# Minibinder design against the L-rhamnose operon regulatory protein

A phenylalanine near the N terminus marks this site on the L-rhamnose operon regulatory protein of Enterobacteriaceae, along with a proline-rich stretch and several charged side chains. The binder is a helical miniprotein of 67 residues. All structures and effects on binding here are computed, not measured.

Target sequence: MTVLHSVDFFPSGKAPVAIEPRLPQAAFPEHHHDFHEIVIVEHGTGIHVFNGQPYTISGGTVCFVRDHDRHLYEHTDNLCLTNVLWRSPDAFQFLAGLDQLLPQEQDGYYPSHWRVNQSVLQQVRQLVGLMERAGDGMDAPAVANREILFMQLLVLLRRSSLNGRRDQ

Starting binder sequence: MQEALDALRADPQVRALAEDEVDNGGQTDDGLHARLFHAFKKDFPEYTRTEFSLLFLQVAADIEAAR

Structure prediction before any mutation:
């Protein structure tokens, strides 16, 4: 089993969030990592096997991968995705309470995957672009700016998961 | 932009990984890809991780066209 290590993606050890595109993602054997990951499918298709459970994924799929989850990709067809990696809650200087914005396991079920519409996906792309352009400065305003953008992303994705379950 | 792309085209590690990605239909060594970006960023600090990936795709396209 392959382990992806945070040192490859966070070389300074200081930034709490990193962006990792896959253009495209090839079929990939089962792996886990010592960081958290938000998978955002831009376009293409594939099967995402997550803790042994297969999910058909396509443009607009979002998956929250915890630092102990194991997953793999197979049967990919031009599968392009953006991974938003983050180390741990204690890596953030300004954000607290992140666990309240994450999917929660209930009765042995972890709601890891959902879909967003094209409008939400476009907003996600804009936020990721801003996160990448925020630079890597370590002064307090630069750090705060990147953390604010990550919080905005979490709020956007969390609200989209709750809307999909609401009776209106 | 062209100067950065020429640097990637000339880098033997970049070319080796791009060949592997062409053979496998996509990215399979995420750690090496990220390490190559961080080395590249020292010389080209204005580029984002996504911009590096797009330039890397050009190297892969060169390899595929040559086959």
């Amino acid at each position: 089993m392959t382990v992806l290590h945070s040192v490859d993606f966070f070389p300074s050890g200081k930034a709490p969030v990193a962006i990792e595109p896959r253009l495209p993602q090839a079929a990939f054997p089962e792996h886990h990592h010592d960081f958290h990951e938000i998978v955002i499918v831009e376009h293409g298709t594939g099967i995402h096997v997550f803790n042994g459970q297969p999910y058909t994924i396509s443009g607009g799929t979002v998956c929250f991968v915890r630092d102990h989850d194991r997953h793999l990709y197979e049967h990919t067809d031009n599968l392009c995705l953006t991974n938003v990696l983050w180390r741990s809650p204690d890596a953030f200087q300004f954000l607290a309470g992140l666990d309240q914005l994450l999917p929660q396991e209930q009765d042995g079920y972890y709601p890891s995957h959902w879909r967003v519409n094209q409008s939400v996906l476009q907003q996600v792309r804009q936020l990721v672009g801003l996160m990448e352009r925020a630079g890597d400065g370590m002064d307090a305003p630069a750090v705060a700016n990147r953390e604010i953008l990550f919080m905005q992303l979490l709020v956007l994705l969390r609200r989209s998961s709750l809307n999909g379950r609401r009776d209106q | 932009m062209q100067e950065a792309l020429d640097a990637l085209r000339a880098d033997p590690q970049v070319r080796a990984l791009a060949e592997d990605e062409v053979d496998n239909g996509g990215q399979t060594d995420d750690g090496l890809h990220a390490r190559l970006f961080h080395a590249f960023k020292k010389d080209f600090p204005e580029y984002t991780r996504t911009e590096f990936s797009l330039l890397f795709l050009q190297v892969a396209a060169d390899i595929e066209a040559a086959r």

Substitutions are always in the binder. Each variant is built on the best design so far and compared with it, and its substitutions are kept only where stated.

1. Asparagine goes in place of His38, a helix 3 residue that rests against target Pro11. The variant scores far below the starting design. No reliable binding arrangement emerges, perhaps because the smaller amide cannot cover the proline as the histidine ring does.

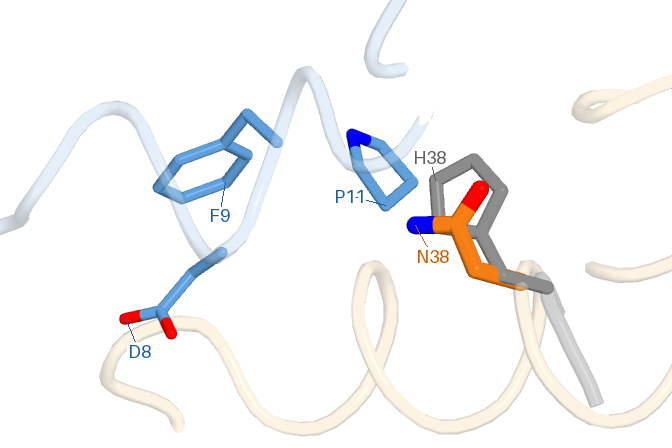
Asparagine (orange) in place of His38 (gray), with target Asp8, Phe9 and Pro11 in blue. Throughout, dashed lines are the polar contacts of just the one model drawn; the text follows the consensus of the predictions, so the two can differ.

2. This variant has isoleucine in place of Gly26, in a loop grazing target Pro24, Gln25 and Ala26, and arginine in place of Gly31, which skims target Asp8 and Phe9 from helix 3. It ranks lower and cannot be placed on the target with confidence. Either position may need glycine's small size or backbone freedom.

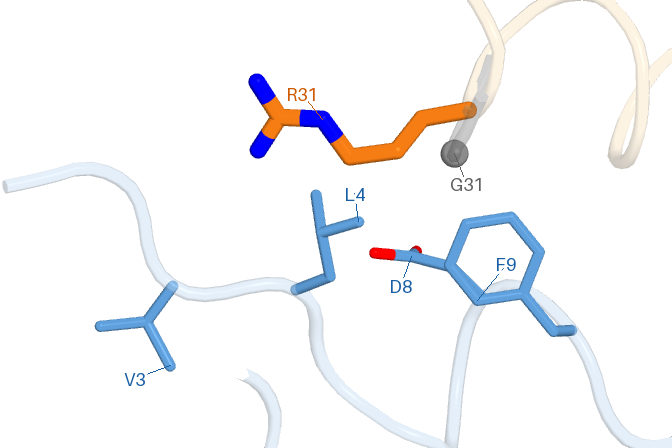
Arginine in place of Gly31, with target Val3, Leu4, Asp8 and Phe9.

3. Helix 4 takes tyrosine in place of Ser53, which brushes target Pro21 and Leu23, and isoleucine in place of Leu54, which packs against Leu23. The pair is predicted to impair binding. Tyr53 lies against target Pro21, Arg22 and Leu23 and hydrogen-bonds to the Leu23 backbone, but Ile54 makes no lasting contact and binder Asp30 stops packing against Arg22. These losses may outweigh what the ring adds.

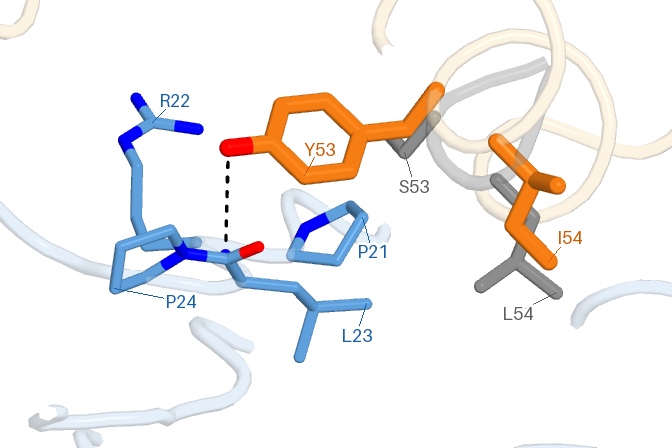
Tyrosine in place of Ser53 and isoleucine in place of Leu54, with target Pro21 to Pro24.

4. Serine goes in place of Asp30, which touches target Phe9 and forms a salt bridge with target Arg22, and valine in place of Thr50, which hydrogen-bonds to target Glu132 through side chain and backbone. The ranking is essentially unchanged. Ser30 retains only the Phe9 contact. Val50 keeps the backbone bond and packs against target Pro21 and Glu132, while binder Thr48 gains a hydrogen bond to Glu132. Gains and losses may cancel, and neither substitution is kept.

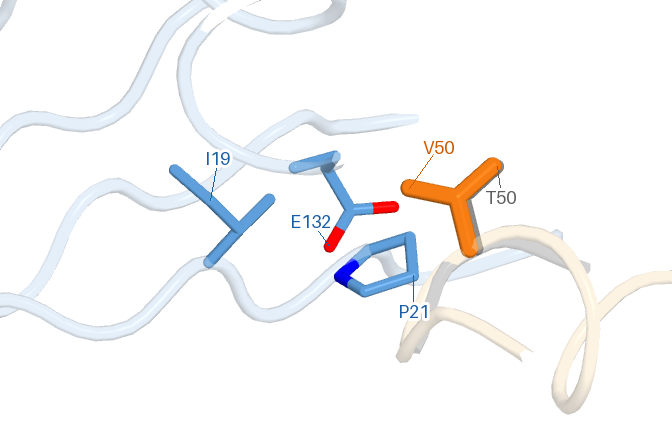
Valine in place of Thr50, with target Ile19, Pro21 and Glu132.

5. Helix 2 receives arginine in place of Glu21, which has no persistent contact with the target. The variant comes out ahead in the prediction, and Arg21 is carried forward. It only grazes target Leu23 and Pro24, so the contacts explain little, though its reach or reversed charge may help.

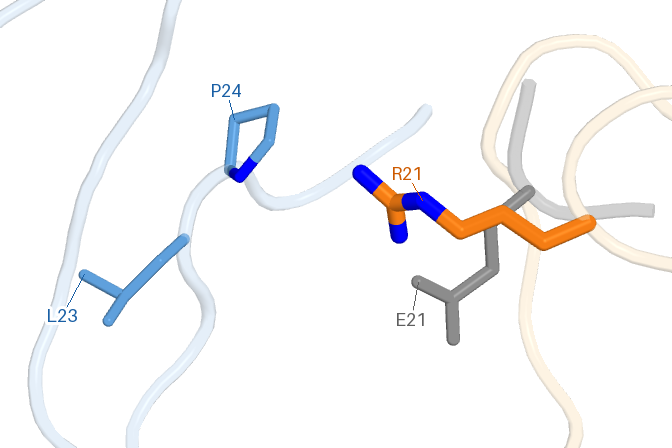
Arginine in place of Glu21, with target Leu23 and Pro24.

6. Glutamine goes in place of Ala34, whose methyl group sits against target Phe9 from helix 3. The variant ranks far lower, with no dependable model of the complex. The helix probably lies too close to the phenylalanine to admit a longer side chain.

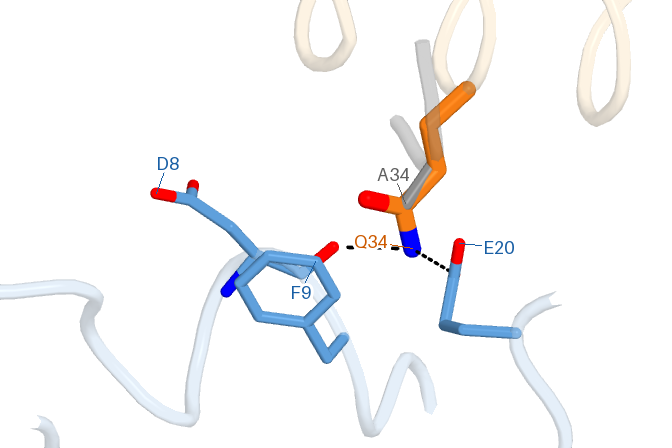
Glutamine in place of Ala34, with target Asp8, Phe9 and Glu20.

7. The same contact with target Phe9 is changed by lysine in place of Ala34. This scores far below the best design so far, and the binder's placement is uncertain. Although the target has acidic residues nearby, crowding seems to matter more than any benefit from the charge.

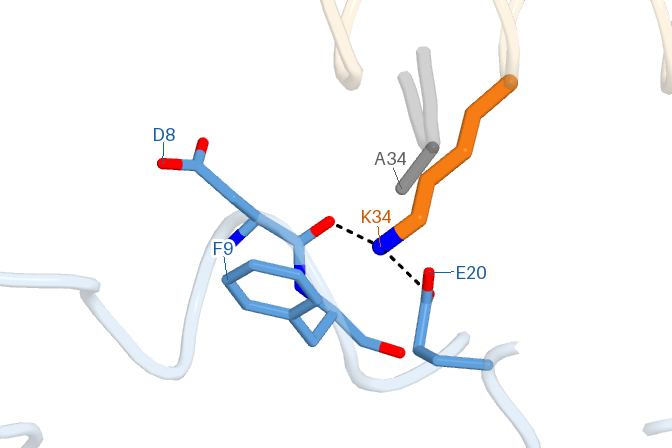
Lysine in place of Ala34, with target Asp8, Phe9 and Glu20.

8. Aspartate in place of Gln27 comes with tyrosine in place of Asp30. At this stage the loop glutamine touches target Phe28 and hydrogen-bonds to the backbone of target Ala27, while Asp30 meets target Phe9 and pairs with Arg22. The variant is predicted to improve binding, and both substitutions are kept. Asp27 only brushes Phe28, but Tyr30 packs among target Phe9, Arg22 and Phe28 and hydrogen-bonds to Gln25. A ring in this aromatic patch plausibly repays the lost salt bridge, although neither substitution is tested alone.

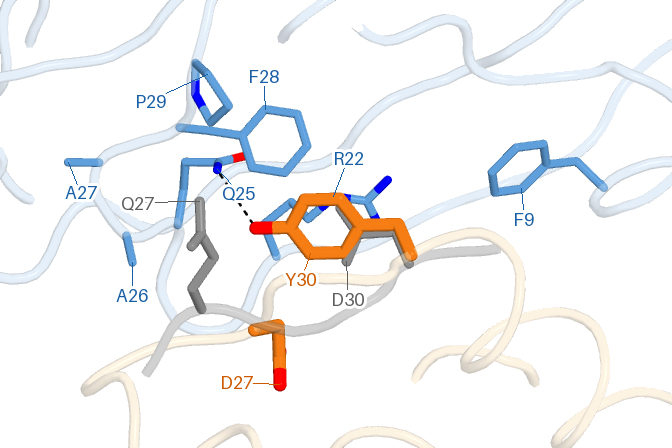
Tyrosine in place of Asp30 and aspartate in place of Gln27, with target Phe9, Arg22, Gln25, Ala27 and Phe28.

9. This variant combines isoleucine in place of Asp27, glutamate in place of Arg49 and serine in place of Thr50. Asp27 grazes target Phe28, Arg49 forms a salt bridge with target Glu20 despite lying near target Arg22, and both Arg49 and Thr50 hydrogen-bond to target Glu132. The combination comes out behind in the prediction. Ile27 and Ser50 preserve the earlier contacts, whereas Glu49 touches target Pro21, loses the Glu132 bond and brings a like charge close to Glu20. Binder Leu54 also leaves target Leu23. Repulsion is a likely cause, though it is not isolated.

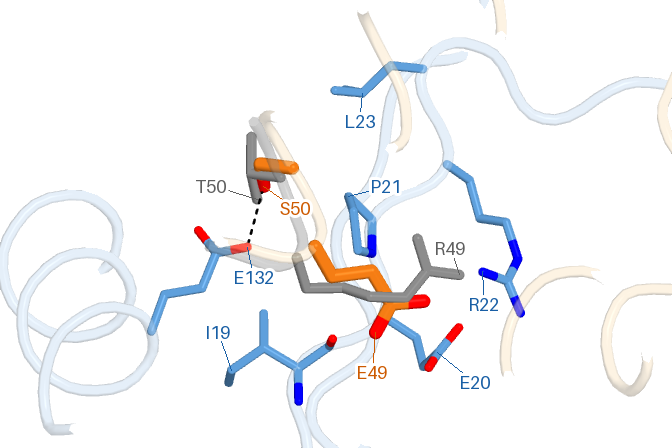
Glutamate in place of Arg49 and serine in place of Thr50, with target Glu20, Pro21, Arg22 and Glu132.

10. Leucine goes in place of Arg21, leucine in place of Arg49 and serine in place of Glu51. Arg21 lightly touches target Leu23 and Pro24, while Arg49 and Glu51 form salt bridges with target Glu20 and Arg133, respectively. The variant ranks far lower and yields no trustworthy complex. Removing these charge pairs may unseat helix 4, but the loss of Arg21 could matter as well.

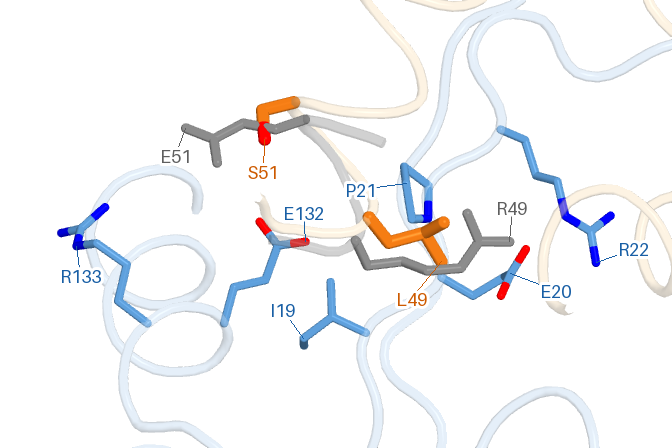
Leucine in place of Arg49 and serine in place of Glu51, with target Glu20, Glu132 and Arg133.

11. Helix 3 takes methionine in place of Arg35, the salt-bridge partner of target Asp8. The substitution is predicted to impair binding. Met35 still lies against Asp8, and binder His38 gains a hydrogen bond to the backbone of target Phe9, which suggests that the missing charge is what counts.

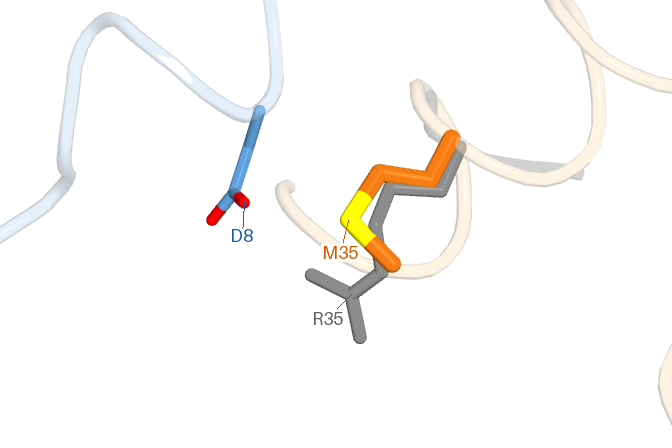
Methionine in place of Arg35, with target Asp8.

12. Tyrosine goes in place of Glu51, which pairs with target Arg133 from helix 4. The result scores below the best design so far. Tyr51 finds no stable partner. Binder Asp27 settles against target Phe28, but binder Tyr30 loses its bond to target Gln25 and binder Thr48 leaves Arg133. The salt bridge may help hold these other contacts in position.

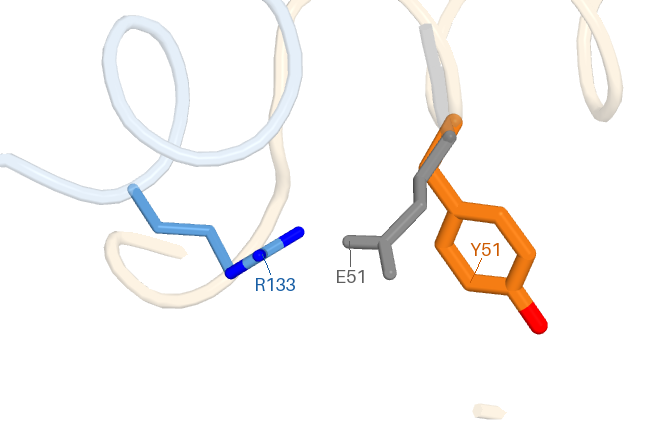
Tyrosine in place of Glu51, with target Arg133.

13. Arginine in place of Glu51 reverses the charge facing target Arg133. This variant ranks lower. Arg51 does not engage the target, the same Tyr30 and Thr48 contacts disappear, and binder Leu54 parts from target Leu23. Since neutral tyrosine also falls behind, losing the acid is a simpler explanation than repulsion alone.

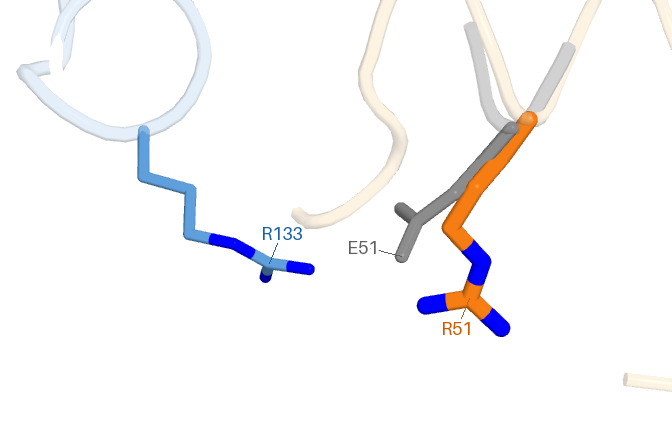
Arginine in place of Glu51, with target Arg133.

14. Helix 4 receives glutamate in place of Ser53, tryptophan in place of Phe56 and arginine in place of Gln58. Ser53 skims target Pro21 and Leu23, and the other two have no sustained target contact. The variant ranks higher, and all three substitutions are carried forward. Glu53 packs against Pro21 and Leu23, while Trp56 and Arg58 stay off the interface. Binder Arg21 now hydrogen-bonds to the backbone of target Pro24, and the backbones of binder Asp27 and target Ala27 bond to each other. Closer packing or a subtle change in the binder's seating could be responsible, and no single substitution can be credited.

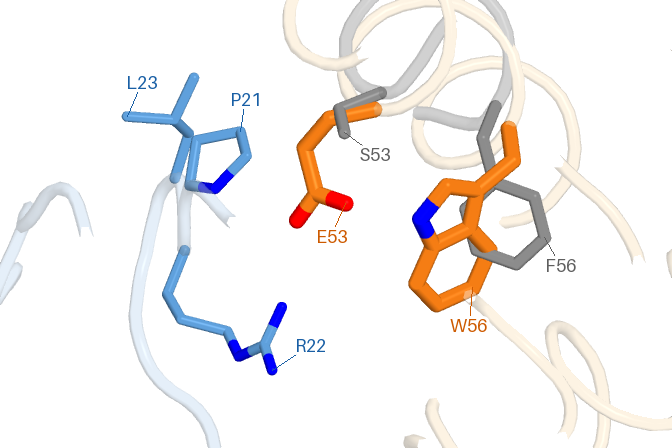
Glutamate in place of Ser53 and tryptophan in place of Phe56, with target Pro21, Arg22 and Leu23.

15. This variant has isoleucine in place of Thr28, serine in place of Ala34 and arginine in place of Glu46. Ala34 rests on target Phe9, and loop residues Thr28 and Glu46 graze target Phe28 and Arg133, respectively. It comes out behind in the prediction. Ile28 still grazes Phe28, Ser34 keeps Phe9 and bonds to the backbone of target Asp8, and Arg46 loses touch with the target. Binder Asp27 gains packing against Phe28, but the hydrogen bonds to target Pro24, Gln25 and Ala27 vanish. That loss may explain the result, whichever substitution causes it.

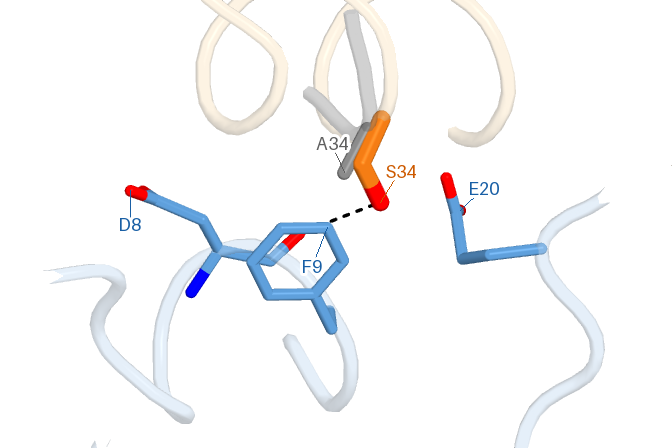
Serine in place of Ala34, with target Asp8, Phe9 and Glu20.

16. Tyrosine goes in place of Arg21, which hydrogen-bonds to the backbone of target Pro24. The variant scores far below the best design so far. Tyr21 merely brushes Pro24, binder Asp27 trades its bond to target Ala27 for packing against Phe28, and binder Leu54 loses target Leu23. Arginine's long, flexible hydrogen-bond donor appears to secure the binder along this loop in a way the rigid ring cannot.

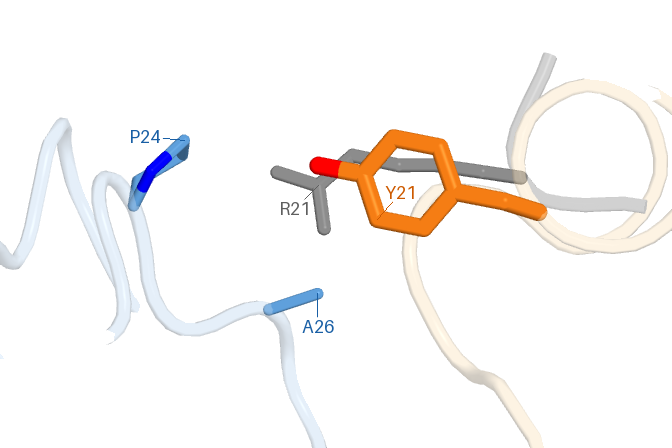
Tyrosine in place of Arg21, with target Pro24 and Ala26.

The best design overall is variant 14, which carries Arg21, Asp27, Tyr30, Glu53, Trp56 and Arg58. It ranks far above the starting design, and its interface is predicted with confidence.

Final binder sequence: MQEALDALRADPQVRALAEDRVDNGGDTDYGLHARLFHAFKKDFPEYTRTEFELLWLRVAADIEAAR

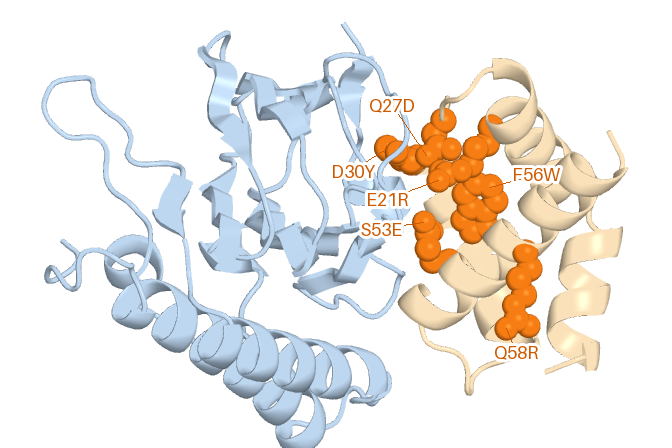
The final complex, with the target in pale blue, the binder in pale orange and the side chains that differ from the start as orange spheres.

Around target Phe9, the predictions favor a close-fitting helix 3, with small Ala34 against the ring, His38 on target Pro11 and probably an aromatic residue at position 30, where tyrosine ends up against target Leu4, Arg22 and Phe28. They favor complementary charges, with binder Arg35, Arg49 and Glu51 facing target Asp8, Glu20 and Arg133, respectively, and Arg21 reaching the backbone of target Pro24. The best design also covers target Leu23 with Glu53, Leu54 and Leu57 and hydrogen-bonds to target Glu132 through Thr50, a position that seems more tolerant. The predictions argue against long side chains at 34, asparagine at 38, tyrosine at 21, and removing or reversing the paired charges. Enlarging Gly26 and Gly31 or branching Leu54 differently also looks unfavorable, though the evidence comes only from combined substitutions.